Biochemist: The target is fatty acid-binding protein 10-A, liver basic-like, from Clupeidae: MAFNGAWQMYSQENHEEFFKVLSVPDTLVRIMRDVKPVTEIEQNGEDFVVTVKTPLRSTSNSFTLGRESIMNTMDGKKLKCMARMEDGKLICTTDKFTHVREVQGEEMVETMTAGATSLIRRSKKI

The starting nanobody, numbered sequentially, is: QVQLVESGGGLVQVGGSLRLSCVVSGSDISLYSMGWYRQAPGKRREMVADIFRRGVTDYAGSVKGRFTISRDNAKKTSYLQMNNVKPEDTGVYYCRLLTYPPYWGQGTQVTVSS

Folding the sequences together gives this model.
Amino acid sequence: MAFNGAWQMYSQENHEEFFKVLSVPDTLVRIMRDVKPVTEIEQNGEDFVVTVKTPLRSTSNSFTLGRESIMNTMDGKKLKCMARMEDGKLICTTDKFTHVREVQGEEMVETMTAGATSLIRRSKKI
Amino acid sequence: QVQLVESGGGLVQVGGSLRLSCVVSGSDISLYSMGWYRQAPGKRREMVADIFRRGVTDYAGSVKGRFTISRDNAKKTSYLQMNNVKPEDTGVYYCRLLTYPPYWGQGTQVTVSS
């Protein structure tokens, strides 16, 4: 279960542009600019619970590989999401963006893509 | 104030068993995952075992099959059962409550002697 763990973000790139493309309110983008979330991933077979923890709030989403689910976003929106595993990468696709998670050892890289804009987030296992 | 207190450490012979406990005060532990970590002299702190809110467990490869993590939410306690211990299991064992930021205990020493 390579994804199981608590993942402390230590860097991210292009996050403000990405969130603007997704119409996240400027006030929330500003509040979260310097926040380094901890992402807890609990995997049991094909079932996942992903909890993103911040000082402002914690957002928890449950999904199953190969099945549609509802994703609750940090800004309070709900999106349909389809999750799959491809070449060891956890891929969650919505009509707004694609979120790819990849683990190598104690490092996790997340790439979120909306059109031509990509956010890259790097976390270490804690 | 959240506090984590580890206990049950000590001297144990190679191949023996030891049970560590971590009692938490000031928090409802059912809301959070818990873990056990260890640090040998001159080494970085490393994960030993995690137990998540819904009871899923994860283990370092070096302890899998020998150690068992559990939790009793009513007693606000996490346990680490250490069986068939080896010299490389020697170190200070820390309990973690995964809040934001995480809380850590002060640690309990485990020394494996031949």

Structural biologist: Everything said here about structures and binding rests on computational predictions, not measurements.

Biochemist: The binder's R54, in CDR2, packs against the target's E42 and V49. Should R54Y be considered a downgrade?

Structural biologist: No, a predicted upgrade, and it becomes the running best. Y54 keeps that packing and adds a hydrogen bond from its backbone to E42. The ring may settle better against V49 than a flexible arginine does.

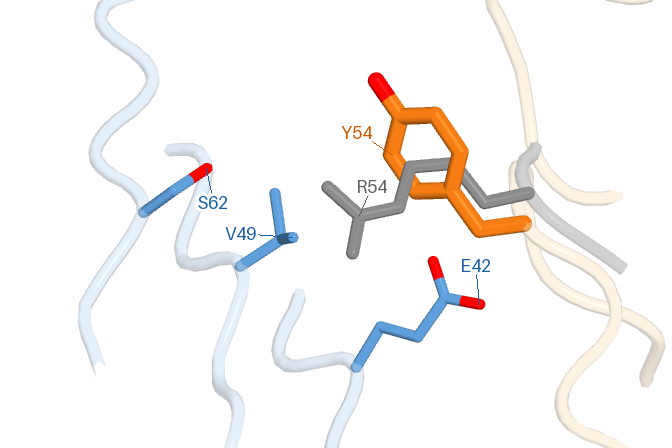
R54Y beside target E42, V49 and S62, with the old side chain gray, the new one orange and target residues blue. Throughout, dashed lines are the polar contacts of just the one model drawn; only those that persist from model to model count as bonds in the text.

Biochemist: L31, in CDR1, has no steady target contact. In the model, does L31G tighten or loosen the complex?

Structural biologist: Neither, so it isn't kept. G31 makes no steady contact either, suggesting this side chain matters little. Elsewhere, the binder's R53 gains a hydrogen bond to target S60, and its D58 packs against target N4.

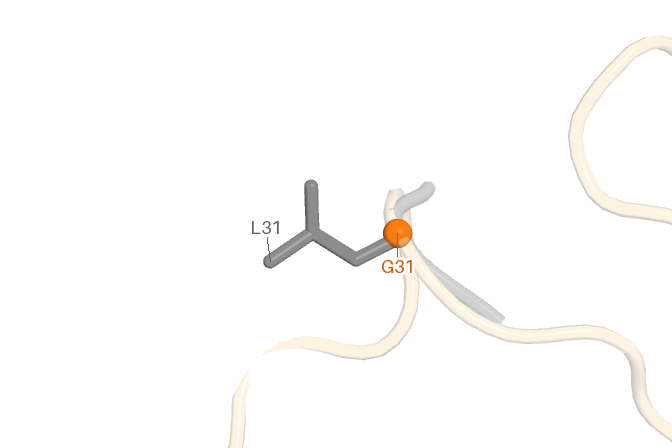
L31G, with no target residue close enough to draw.

Biochemist: Its neighbor Y32 only grazes the target's K53. Tell me whether Y32T affects binding.

Structural biologist: It seems to: predicted binding weakens sharply, with no reliable placement on the target. So faint a contact doesn't explain that, though the ring may support the binder's own loops.

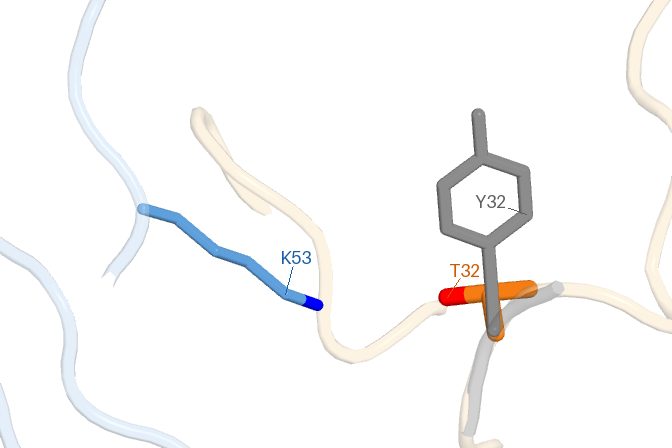
Y32T near target K53.

Biochemist: S33, also in CDR1, hydrogen-bonds to the target's E40. Is S33H a step down from the running best?

Structural biologist: Yes, a predicted downgrade. Histidine hardly touches E40. The binder's F52 also loses its packing on E40, and its L98 loses contact with target A6 and K53. The spot probably suits a small hydrogen-bond donor.

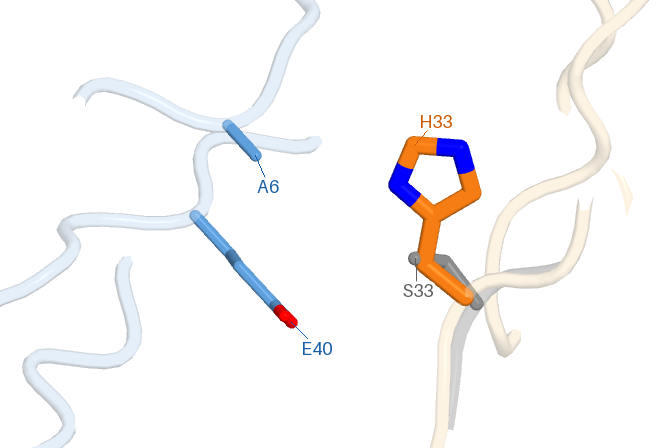
S33H with target A6 and E40.

Biochemist: Back to Y54, which lies against target E42 and V49 and bonds to E42 through its backbone. Does Y54F tighten or loosen the modelled complex?

Structural biologist: It loosens it greatly, leaving no dependable binding mode. The contacts don't explain this, since the lost hydroxyl isn't what bonds to E42. Arginine and tyrosine both have polar tips, which may matter here.

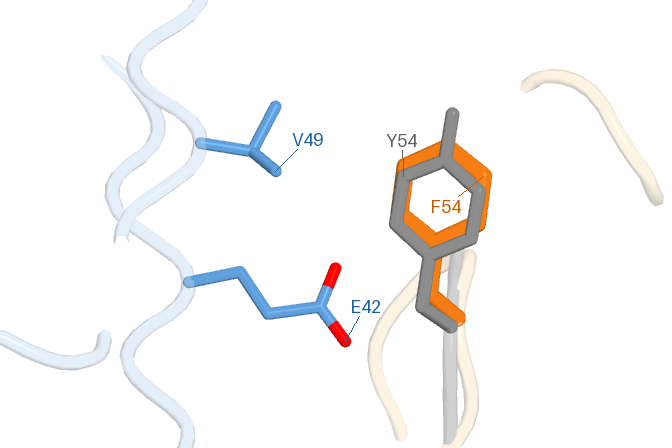
Y54F with target E42 and V49.

Biochemist: F52, in CDR2, rests on the target's N4, G5, E40 and E42. Does F52T affect binding?

Structural biologist: Apparently: predicted binding is far weaker, and the binder's position becomes uncertain. Threonine is probably too short to cover the surface that glycine's missing side chain leaves open.

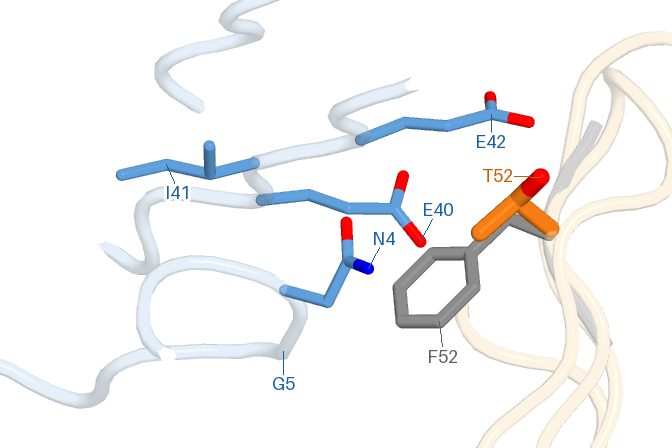
F52T laid onto the earlier design's pose, with target N4, G5, E40, I41 and E42.

Biochemist: The binder's R53, in CDR2, only brushes target E40, E42, T51 and S60. Would R53G count as a downgrade?

Structural biologist: Yes, a large predicted one, with no convincing docked arrangement. Arginine's charge may complement the nearby glutamates, or glycine may make the loop too flexible.

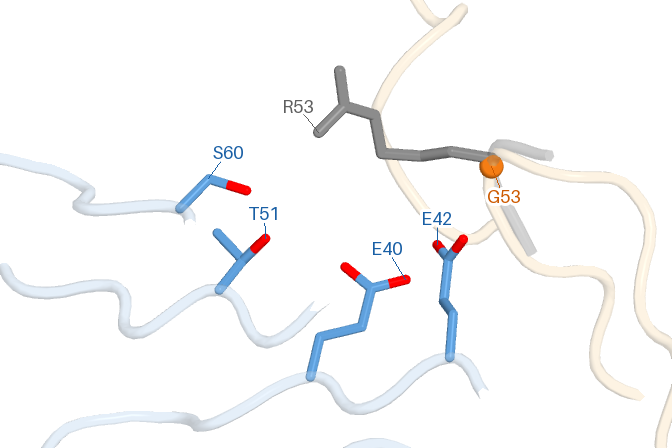
R53G with target E40, E42, T51 and S60.

Biochemist: Returning to F52, on the target patch around G5, does F52R tighten or loosen the complex?

Structural biologist: It loosens it severely in the model, which can't place the binder confidently. Even with glutamates nearby, a flexible positive chain seems a poor substitute for the flat ring.

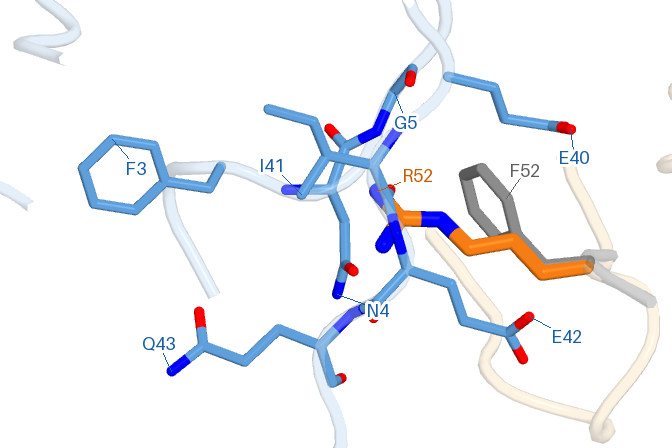
F52R laid onto the earlier design's pose, with target residues including N4, G5, E40 and E42.

Biochemist: Y100, in CDR3, hydrogen-bonds to the backbone of target K36 and packs against V38, K53, T54 and P55. Tell me whether Y100D affects binding.

Structural biologist: It seems to: predicted binding falls steeply, and no trustworthy complex emerges. Despite the neighboring lysines, aspartate is probably too short and too charged to replace that packing.

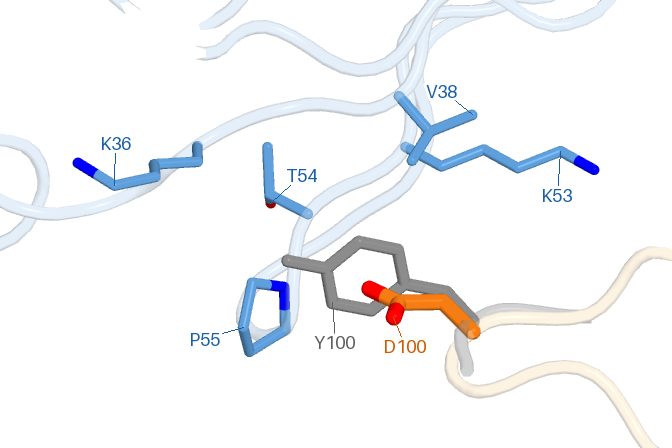
Y100D laid onto the earlier design's pose, with target K36, V38, K53, T54 and P55.

Biochemist: Should Y100L, replacing that same ring and its bond to K36, be considered a downgrade?

Structural biologist: Yes, it is predicted to be worse, though less drastically than aspartate, and its placement is also uncertain. Leucine might preserve some nonpolar packing, but its side chain cannot hydrogen-bond.

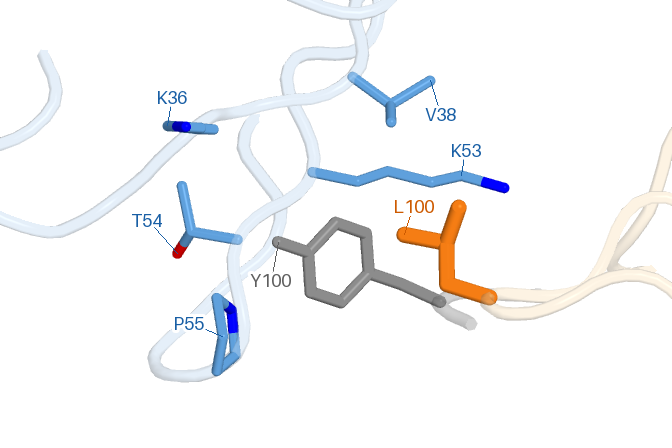
Y100L with target K36, V38, K53, T54 and P55.

Biochemist: D58, in CDR2, forms a salt bridge with the target's K125. Does D58Q tighten or loosen the modelled complex?

Structural biologist: It tightens it, and joins R54Y in the running best. The salt bridge goes, and Q58 only skims target N4, G5 and K125, so the contacts don't explain the gain. Perhaps shedding negative charge helps near E40 and E42.

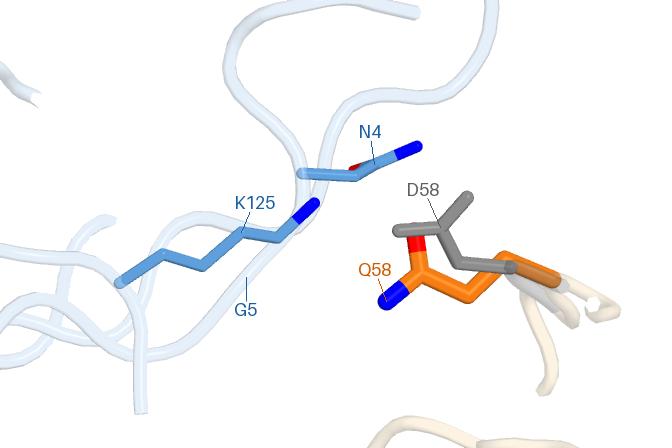
D58Q with target N4, G5 and K125.

Biochemist: In this new running best, Y100 still bonds to target K36 and packs from V38 across to P55. Does Y100R affect binding?

Structural biologist: It appears to: predicted binding is much weaker, without a credible pose. Arginine lacks the aromatic ring and may be repelled by the target's K36 and K53.

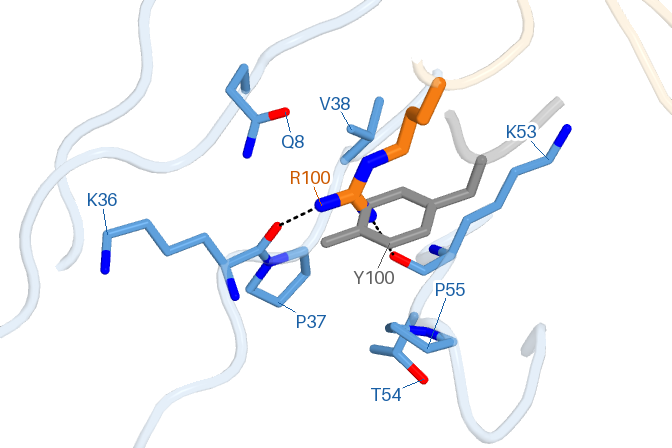
Y100R with target residues including K36, V38, K53, T54 and P55.

Biochemist: Next door in CDR3, P101 has no steady target contact. Is P101Y a downgrade?

Structural biologist: No, a large predicted upgrade, and it is carried forward. Y101 only grazes target P55, but the binder's T99 gains a backbone hydrogen bond to target K53, while its L98 stops packing on A6 and E40. The benefit probably comes from CDR3 settling differently.

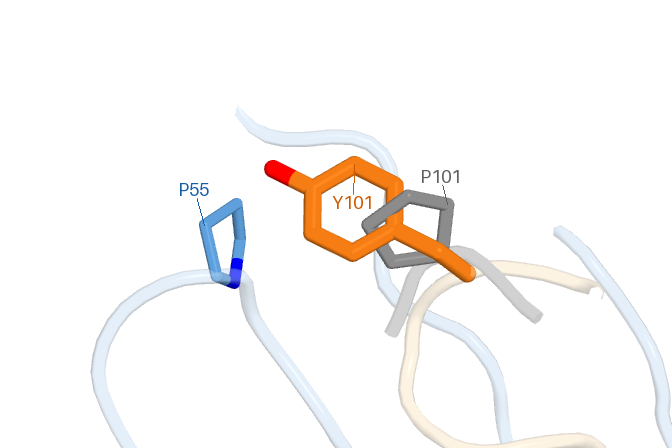
P101Y near target P55.

Biochemist: Given Y101's light touch on target P55, does Y101R tighten or loosen the complex?

Structural biologist: It loosens the modelled complex considerably. R101 finds no steady contact. The binder's L98 regains A6, but T99 loses its bond to K53, and Y100 loses its K36 bond and its packing on P37. So merely removing proline seems insufficient, and tyrosine may help position the loop.

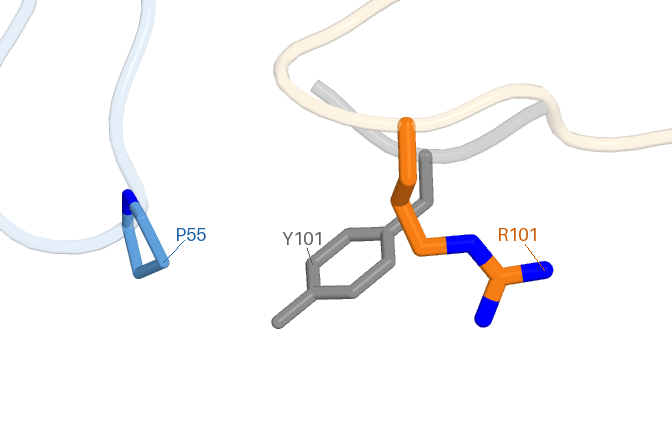
Y101R near target P55.

Biochemist: F52 still covers target N4, G5, E40 and E42. Tell me whether F52W affects binding.

Structural biologist: It seems to: predicted binding weakens greatly. W52 packs on N4, G5 and E42 and hydrogen-bonds to E40, while the binder's R53 bonds to S60. In CDR3, however, R96 loses its hydrogen bond to the backbone of target I126, and T99 its bond to K53. The larger ring may shift the whole binder.

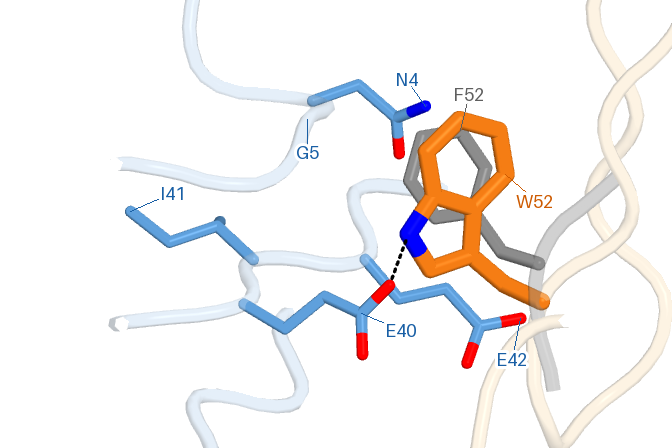
F52W with target N4, G5, E40, I41 and E42.

Biochemist: Y100 now bonds to the backbone of target K36 and packs on K36, P37, V38, K53, T54 and P55. Should Y100W be considered a downgrade?

Structural biologist: Yes, a large one in the prediction. W100 keeps K53, T54 and P55 but loses K36 through V38, and the binder's T99 loses its bond to K53. Tyrosine's shape and hydroxyl seem to bridge both stretches as tryptophan cannot.

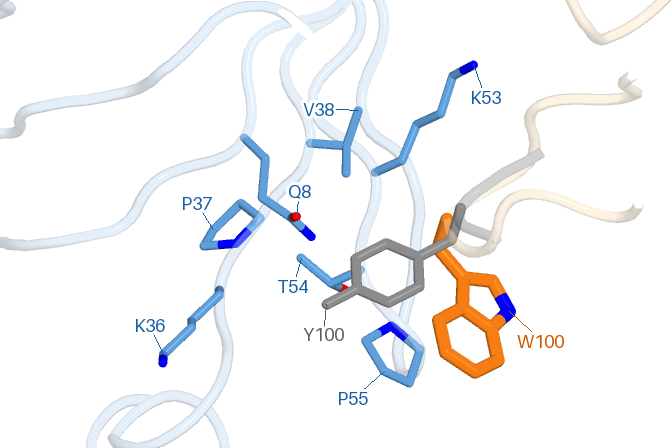
Y100W with target residues including K36, P37, V38, K53, T54 and P55.

Biochemist: Which design is best overall?

Structural biologist: R54Y/D58Q/P101Y, predicted to bind far better than the start, with a confidently modelled interface: QVQLVESGGGLVQVGGSLRLSCVVSGSDISLYSMGWYRQAPGKRREMVADIFRYGVTQYAGSVKGRFTISRDNAKKTSYLQMNNVKPEDTGVYYCRLLTYYPYWGQGTQVTVSS

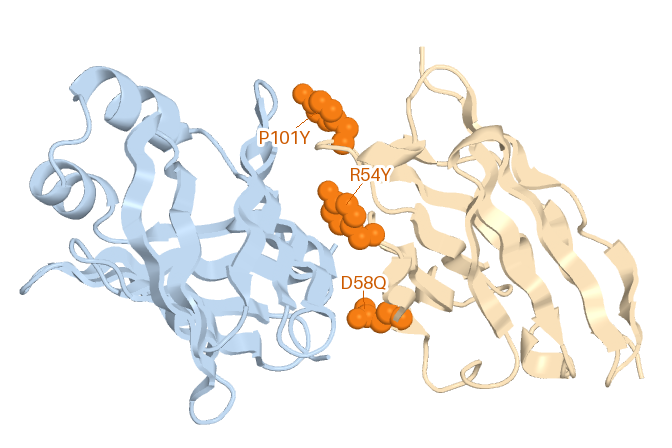
The final complex, target pale blue and binder pale orange, with side chains that differ from the start as orange spheres.

Biochemist: What does this target want from a binder?

Structural biologist: The predictions favor two anchoring regions. Around the target's G5, E40 and E42, they favor a small donor at binder position 33, phenylalanine at 52 and tyrosine at 54, with the backbone of 54 through 56 hydrogen-bonding to E42. Across the target's K36 to V38 and K53 to P55, they favor tyrosine at 100, helped by backbone bonds from L98 and T99 to K53. Nearby, the binder's R96 bonds to target I126.

They also favor Y32, R53, Q58 and Y101 in the binder, although these hardly touch the target. They disfavor resizing the rings at 52 and 100, removing the hydroxyl at 54, histidine at 33, and arginine at 52, 100 or 101.